A binder for this site on the DUF3253 domain-containing protein from Flavobacteriales faces a problem of mixed chemistry. The helices present glutamates, lysines and an arginine, with leucines and other nonpolar side chains among them and in the adjoining loops. Covering nonpolar surface is generally favorable, but covering a charged group strips away water that the binder must somehow replace.

The target sequence is: MSEIIRNAHLKFAKDRGFEKTFCPSEVARELFPDIWREKMDEVRNVAQELINENLIEVSQKGEIKNQNISKLIGPIRLRLKKPL

The starting binder is an antibody Fv: VH: EVQLVQSGAEVKKPGASVKVSCKASGYSFKYRIIHWVRQAPGQGLEWIGGILPFLDYKFYRRKFQGRVTMTADTSTSTVYMELSSLRSEDTAVYYCARLYSSGGRYLDYWGQGTLVTVSS VL: DVQVTQSPSSLSASVGDRVTITCRSSQSIIDNTGNSRLSWYLHKPGKAPQLLIYEASNRASGVPDRFSGSGSGTDFTLTISSLQPEDFATYYCQQNLYLPWTFGQGTKVEIK

Structure prediction before any mutation:
């Protein structure tokens, strides 16, 4: 299950590139269209794993956040992180 | 069963290039990062870089920037590491290893190693 | 770059001995989930490195109970409670929070 959620995040990240963002709800709706709200915590946890791998970054209102996603309240955006 | 099988030993002269292959099996190849690590004689382990095949996403240790190129062929589930402008200090055993990322971040499966010898 | 430094560089021990190896990171390697990103590997000549411990204290699958890891932040320890003949090898710690990933210089455990 978490592997499928991971791969979906990576597909969204690839499609959006370095300039555009996506949100966790887009991943949840893609994979679990009927129950996506119930899957949001699991989807956010997988997003956090990808942040820890330095593959994506998270933002709110245009600002990059360094806190764990679970401590962020409100809408978040994800984006493919440029390699250094 | 996850396996990483590397190409055989190579002997090169200074200034040449070497391309080491790492063929993966037993998992979803394109969605997992493969890292490269080497060990020179009498030395410890040294991280070189990594590649995520699906994104063609590559990252290299600064000292190798400009001399290393990593590529992936998803049709054969194979990663390649090419090191150019070889020096005698590049003599080492080169390993590929898979990054496990579901619930952890560690190199869980390693190739058998490829000895690259650079001598004049 | 984050440096990780092992101590000792080598040691001699007998089968049955308790062995302790330390690893110190030049800065904290706690991630934003509270996990310390430190791994321990075993390496024998002619073989690939083998993962022993991940996230400071979790044993990898198939690793015997005699291996344990402890510590957090900057100071970490690998303990072998009763050394076995197959444990004579070189041990490496590795941090994997910050790129470049860095390994300790290694600790060679030899037969006394």
């Amino acid at each position: 299950m978490s592997e499928i959620i991971r791969n979906a995040h990576l597909k969204f990240a690839k499609d959006r590139g370095f300039e555009k963002t996506f949100c966790p709800s887009e991943v949840a709706r893609e994979l679990f269209p009927d129950i996506w709200r119930e899957k949001m915590d699991e989807v956010r946890n997988v997003a956090q794993e990808l942040i820890n791998e330095n593959l994506i970054e998270v933002s709110q209102k245009g600002e990059i956040k360094n806190q764990n996603i679970s401590k962020l309240i409100g809408p978040i955006r994800l984006r493919l992180k440029k390699p250094l | 069963e996850v396996q990483l099988v590397q190409s055989g030993a190579e002997v090169k002269k200074p200034g040449a290039s070497v391309k080491v292959s790492c063929k993966a099996s037993g998992y979803s190849f394109k969605y997992r990062i493969i890292h490269w690590v080497r060990q020179a004689p009498g030395q410890g382990l040294e991280w070189i870089g990594g590649i995520l095949p699906f994104l063609d996403y590559k990252f290299y240790r600064r000292k190798f920037q400009g001399r290393v190129t990593m590529t992936a062929d998803t049709s054969t589930s194979t990663v390649y590491m090419e090191l150019s402008s070889l020096r005698s200090e590049d003599t080492a055993v080169y390993y590929c290893a898979r990054l496990y990322s579901s619930g952890g971040r560690y190199l869980d499966y390693w190739g058998q190693g490829t000895l690259v010898t650079v001598s004049s | 770059d984050v440096q990780v430094t092992q101590s000792p560089s080598s040691l001699s021990a007998s089968v049955g001995d308790r062995v302790t190896i330390t690893c110190r990171s030049s800065q904290s390697i706690i991630d934003n989930t509270g996990n310390s990103r430190l791994s321990w590997y075993l390496h024998k000549p002619g073989k690939a490195p083998q993962l022993l411990i991940y996230e400071a204290s979790n044993r990898a699958s198939g690793v015997p109970d005699r291996f344990s890891g402890s510590g957090s932040g900057t100071d970490f320890t690998l303990t072998i409670s009763s050394l076995q003949p197959e444990d004579f090898a070189t041990y490496y710690c590795q941090q994997n929070l910050y790129l470049p990933w860095t390994f300790g210089q290694g600790t060679k455990v030899e037969i006394k």

Every structure and outcome described here is computed rather than measured. Binder residues carry H: for the heavy chain or L: for the light chain, and residues without a prefix belong to the target. Numbering is sequential along each chain and follows no antibody scheme.

At the start, CDR-H2 supplies most of the nonpolar contact, against the target's Leu10, Lys11, Lys14, Leu55 and Pro83. In CDR-H1, H:Arg32 forms a salt bridge with Glu3, and in CDR-H3, H:Ser101 hydrogen bonds to Arg6 and Glu53. CDR-L1 reaches Gln48 and Asn68. Each trial modifies the current lead, initially this design, and is compared with it.

Trial 1 swaps H:tyrosine 57 to glutamate and gives a poorer predicted binder, which is set aside. The tyrosine, in CDR-H2, lies against the target's Leu55, Lys81 and Pro83 and hydrogen bonds to the Lys81 backbone. The variant cannot be placed reliably, but a carboxylate plausibly suits this largely nonpolar patch poorly.

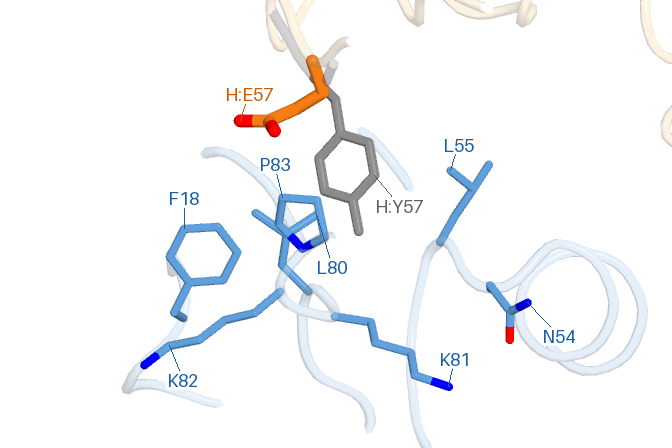
H:Tyrosine 57 to glutamate, with the old side chain gray, the new one orange, and target residues including Leu55, Lys81 and Pro83 blue. In every panel, a dashed line is a polar contact in that particular model; the text follows the consensus of the predictions, so the two can differ.

Trial 2 combines H:isoleucine 33 to leucine with H:tyrosine 57 to methionine, and the pair is superior by the score. In CDR-H1, H:Leu33 gives up the isoleucine's contact with target Leu55 and only grazes Glu53. H:Met57 loses the tyrosine's hydrogen bond and settles against Leu80 and Pro83, while H:Phe59 gains contact with target Leu55 and Pro83. A flexible methionine may let its neighbor fit better, but neither swap can be credited alone. Both enter the current lead.

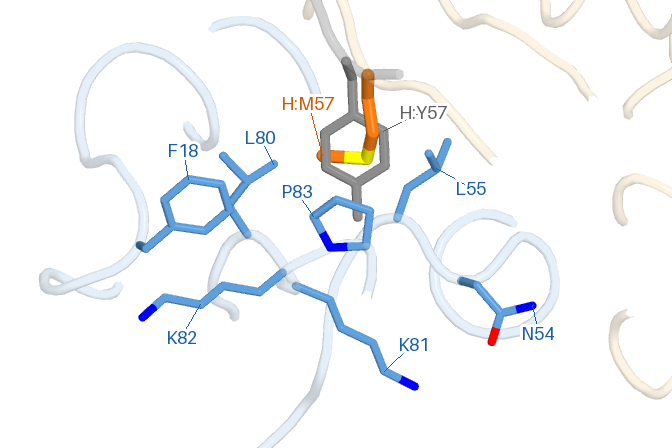
H:Tyrosine 57 to methionine, beside target Leu55, Leu80 and Pro83.

In trial 3, L:asparagine 32 to valine is expected to enhance affinity and is carried forward. The asparagine, in CDR-L1, hydrogen bonds to Gln48 and, through its backbone, to Asn68. Valine retains only the packing against Asn68. Those bonds may be worth little, since water can satisfy the same groups.

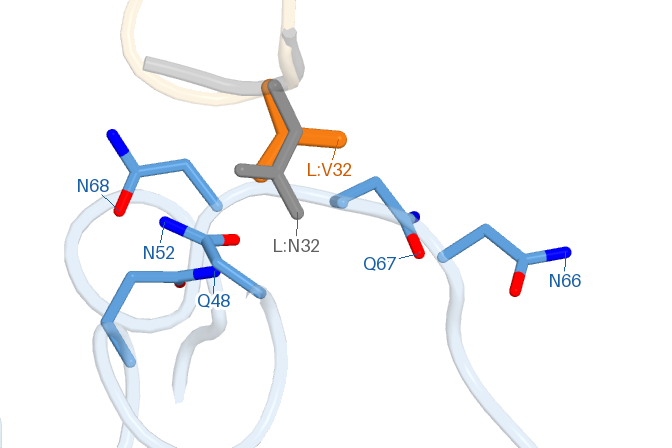
L:Asparagine 32 to valine, near target Gln48, Gln67 and Asn68.

Trial 4 changes H:serine 101 to histidine, and the variant is predicted to bind far more weakly. Serine hydrogen bonds to both Arg6 and Glu53, and a ring may be too bulky for that space. With no dependable model of the histidine complex, crowding remains an inference. Serine stays.

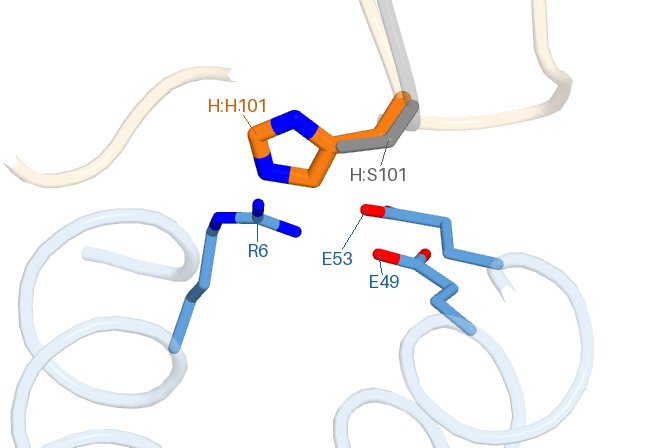
H:Serine 101 to histidine, with target Arg6, Glu49 and Glu53.

Trial 5, H:methionine 57 to phenylalanine, is far inferior by the score. In the current lead, methionine touches target Leu55, Leu80 and Pro83, whereas the variant's placement is uncertain. Both side chains are nonpolar, so shape probably matters: a rigid ring cannot bend to the surface as the retained methionine can.

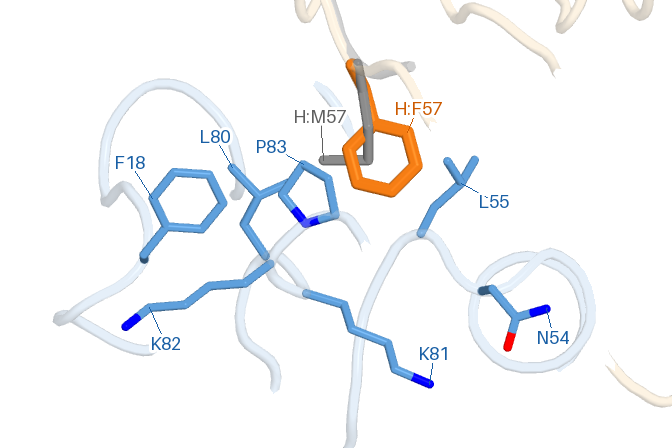
H:Methionine 57 to phenylalanine, near target Phe18, Leu55, Leu80 and Pro83.

Swapping H:leucine 55 to glutamate in trial 6 is expected to reduce affinity sharply, so leucine is kept. This CDR-H2 residue rests on Lys14 and Leu80. Glutamate could in principle pair with the lysine, but no trustworthy structure emerges. A lysine also offers a long hydrocarbon stem, and nonpolar contact with that stem and Leu80 may be what counts here.

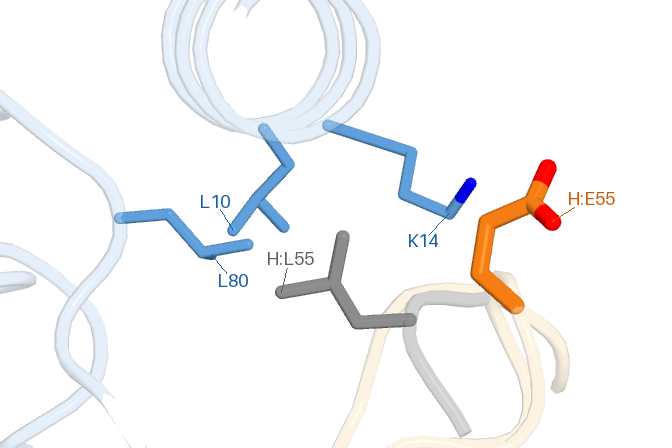
H:Leucine 55 to glutamate, beside target Leu10, Lys14 and Leu80.

Trial 7 takes H:serine 28 to arginine and yields a much poorer predicted binder, which is dropped. The serine, in CDR-H1, only brushes Glu3. Although arginine could complement that charge, the variant has no well-defined binding arrangement. The serine's marginal contact does not explain so large a loss.

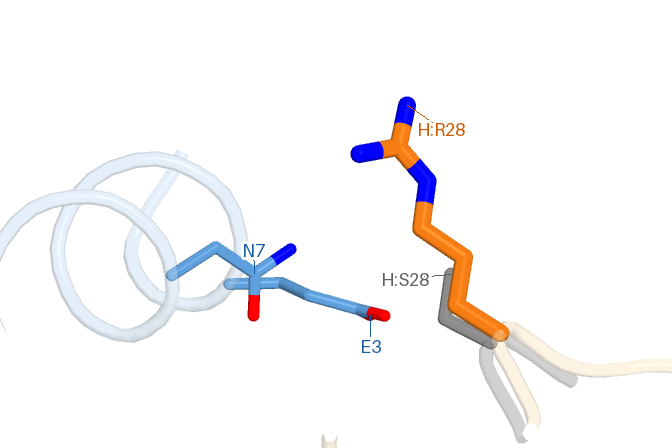
H:Serine 28 to arginine, with target Glu3 and Asn7.

Trial 8 pairs H:leucine 52 to tyrosine with H:arginine 105 to histidine, and the result is far inferior by the score. H:Leu52 in CDR-H2 covers target Leu10 and Leu55, while H:Arg105 in CDR-H3 lies along Asn52 and Glu53 and hydrogen bonds to the Asn52 backbone. The variant is not modelled reliably, and either ring, or both, could be responsible. Neither swap is kept.

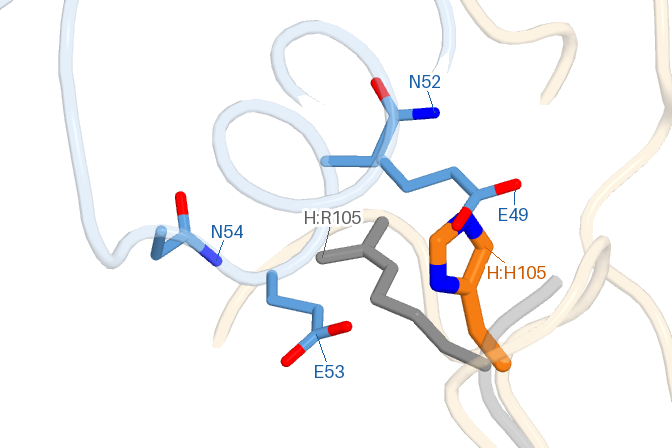
H:Arginine 105 to histidine, with the variant overlaid on the earlier design's pose near target Asn52, Glu53 and Asn54.

With H:leucine 33 to glutamine, the variant of trial 9 is predicted to bind far more tightly. Leucine scarcely reaches target Glu53 and Leu55, but glutamine hydrogen bonds to both the backbone and the side chain of Glu53. Supplying partners for these polar groups apparently outweighs a lost contact between H:Tyr31 and Lys11. Glutamine joins the current lead.

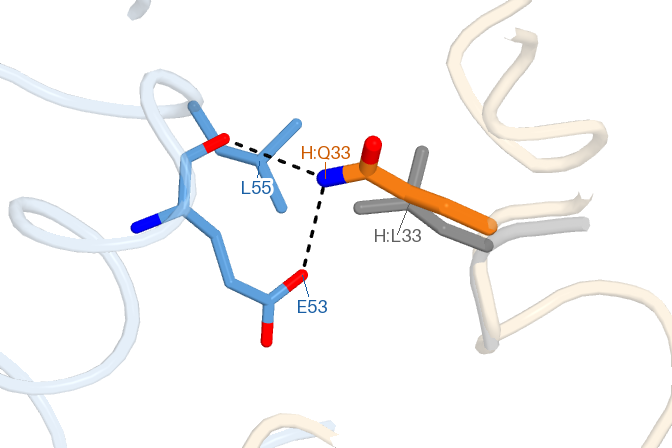
H:Leucine 33 to glutamine, beside target Glu53 and Leu55.

Trial 10 swaps H:phenylalanine 54 to leucine and produces a much poorer predicted binder. This CDR-H2 ring spans Leu10, Lys11 and Lys14, and the residue's backbone hydrogen bonds to Lys14. Leucine loses that bond and the Lys11 contact; H:Leu52 also parts from Leu10, and H:Phe59 from Asn54. The broad ring, which is retained, may help seat the whole loop.

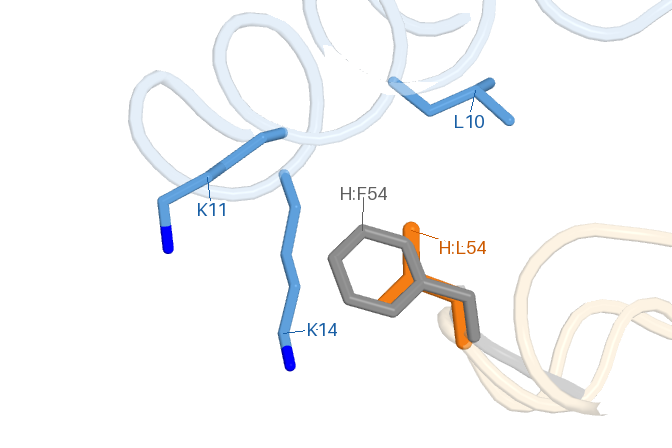
H:Phenylalanine 54 to leucine, with target Leu10, Lys11 and Lys14.

In trial 11, H:serine 102 to threonine leaves predicted affinity about the same. Either side chain at this CDR-H3 position merely skims Glu49, so the added methyl group seems to have little to act on. The current lead keeps serine.

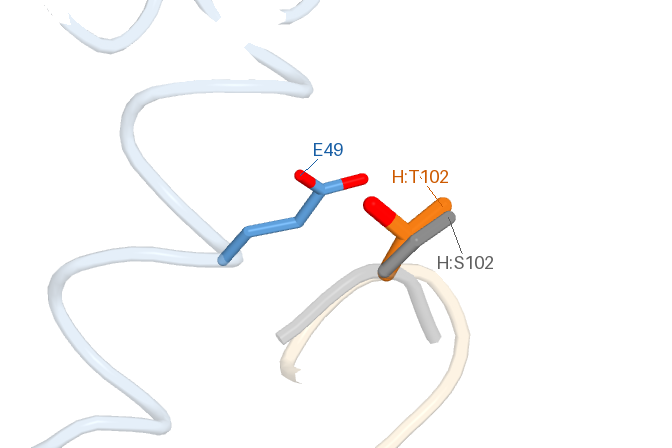
H:Serine 102 to threonine, near target Glu49.

Trial 12 changes H:arginine 105 to isoleucine, giving a better predicted binder that becomes the current lead. By this stage the arginine only leans on Asn52, without its earlier hydrogen bond. Isoleucine contacts both Asn52 and Glu53, and H:Leu99 now meets Glu53 too. A compact nonpolar group probably fits the carbon portions of these residues without the cost of dehydrating an unpaired charge.

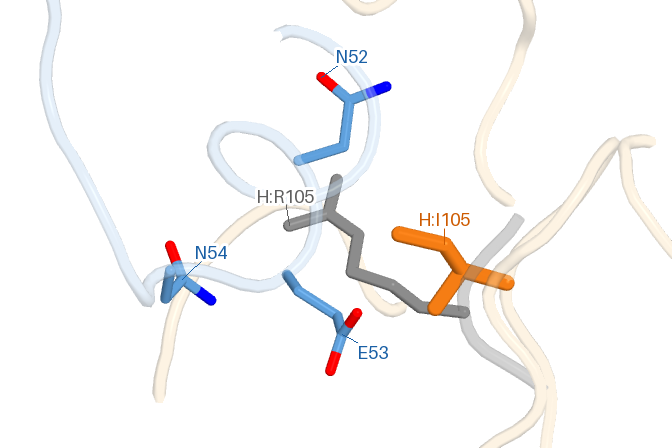
H:Arginine 105 to isoleucine, beside target Asn52, Glu53 and Asn54.

Trial 13 joins H:glutamine 33 to lysine with H:serine 101 to tyrosine, a combination expected to reduce affinity greatly. Lysine keeps the bond to the Glu53 backbone and touches target Leu55, but loses the bond to the Glu53 side chain despite their opposite charges. Tyrosine presses against Arg6 and Glu53 without serine's hydrogen bonds. H:Arg32 also loses contact with the like-charged Arg6, and H:Met57 trades target Leu55 for Leu80. The missing hydrogen bonds are a likely cause, although each swap's share is unknown. Both are discarded.

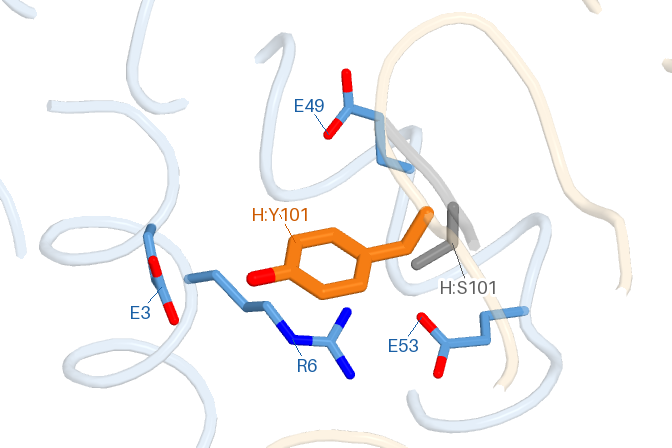
H:Serine 101 to tyrosine, with target Glu3, Arg6, Glu49 and Glu53.

Trial 14 makes two swaps, H:leucine 55 to alanine and L:valine 32 to methionine, and is inferior by the score. Alanine loses Leu80 and hardly reaches Lys14. Methionine adds Gln48, Ile51 and Asn66 to valine's contacts with Gln67 and Asn68. Elsewhere, H:Met57 exchanges Phe18 for Leu80, H:Leu52 loses Leu10, and H:Leu99 loses Glu53. The heavy-chain losses may outweigh the wider light-chain contact, but the effects cannot be separated, and neither swap is adopted.

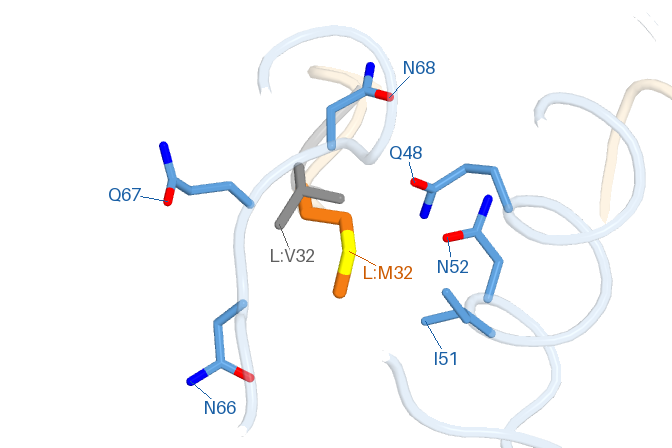
L:Valine 32 to methionine, near target Gln48, Ile51, Asn66, Gln67 and Asn68.

The variant of trial 15, H:phenylalanine 54 to asparagine, is predicted to bind far more weakly and is set aside. Asparagine preserves the backbone hydrogen bond to Lys14 but none of the ring's packing, and H:Met57 shifts from Phe18 to Leu80. That bond alone seems unable to stand in for the aromatic surface.

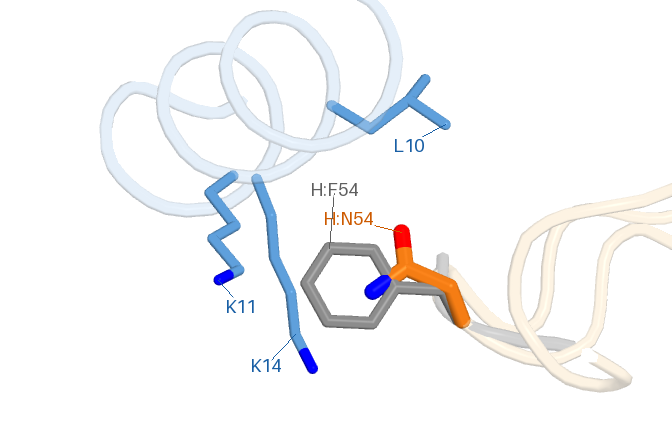
H:Phenylalanine 54 to asparagine, beside target Leu10, Lys11 and Lys14.

Trial 16, H:methionine 57 to arginine, is about level by the score, so methionine remains. Arginine keeps the contacts with target Leu55 and Pro83 but not Phe18, and H:Phe59 loses Pro83. Its long, flexible stem may imitate methionine in a way that a rigid ring or the shorter, acidic glutamate cannot.

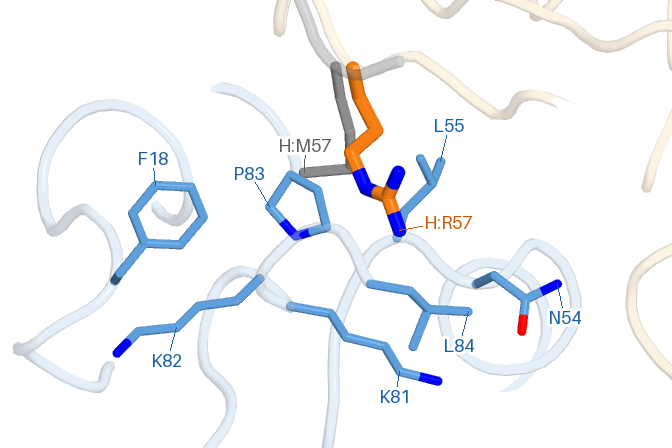
H:Methionine 57 to arginine, near target Phe18, Leu55 and Pro83.

In trial 17, H:phenylalanine 54 to aspartate is expected to reduce affinity, and phenylalanine stays. Aspartate replaces the ring's packing and the backbone hydrogen bond with a salt bridge to Lys14, while H:Leu52 loses Leu10 and H:Met57 loses Phe18. The charge pair may explain why the penalty is smaller than with leucine or asparagine, but it appears to compensate only in part.

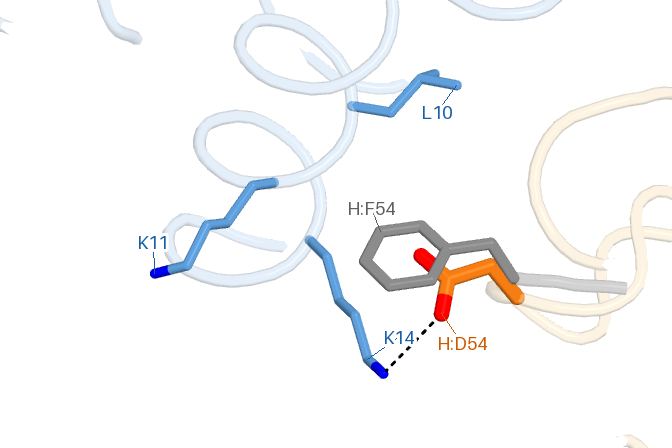
H:Phenylalanine 54 to aspartate, with target Leu10, Lys11 and Lys14.

The best design overall is that of trial 12, which differs from the start by H:Gln33, H:Met57, H:Ile105 and L:Val32. It is a far better predicted binder than the starting design, and its interface is modelled with confidence.

Its sequence is: VH: EVQLVQSGAEVKKPGASVKVSCKASGYSFKYRQIHWVRQAPGQGLEWIGGILPFLDMKFYRRKFQGRVTMTADTSTSTVYMELSSLRSEDTAVYYCARLYSSGGIYLDYWGQGTLVTVSS VL: DVQVTQSPSSLSASVGDRVTITCRSSQSIIDVTGNSRLSWYLHKPGKAPQLLIYEASNRASGVPDRFSGSGSGTDFTLTISSLQPEDFATYYCQQNLYLPWTFGQGTKVEIK

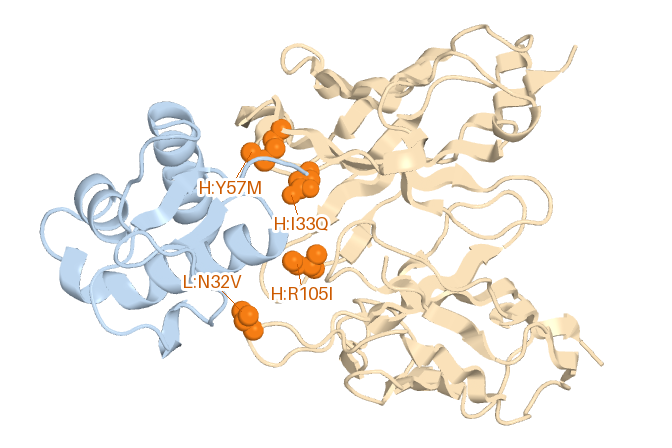
The whole final complex, with the target pale blue, the binder pale orange, and the side chains that differ from the start as orange spheres.

The predictions favor a binder that treats the two kinds of surface differently. Around Arg6 and Glu53, they favor neutral hydrogen-bonding side chains of suitable length: a small serine at H:101 and a glutamine at H:33. Compact nonpolar residues suit the flanks, with H:Ile105 against Asn52 and Glu53 and L:Val32 against Gln67 and Asn68. Over the target's leucines and lysine stems, they favor an aromatic ring at H:54, supported by the leucines at H:52 and H:55, and a long, flexible side chain such as methionine or arginine at H:57.

The same predictions argue against acidic residues at H:54, H:55 and H:57, even with lysines nearby, and against smaller replacements for H:Phe54. They also disfavor phenylalanine at H:57, bulky rings at H:101 and arginine at H:28. At this site, modelled affinity follows fit and hydrogen-bond placement more closely than it follows the pairing of opposite charges.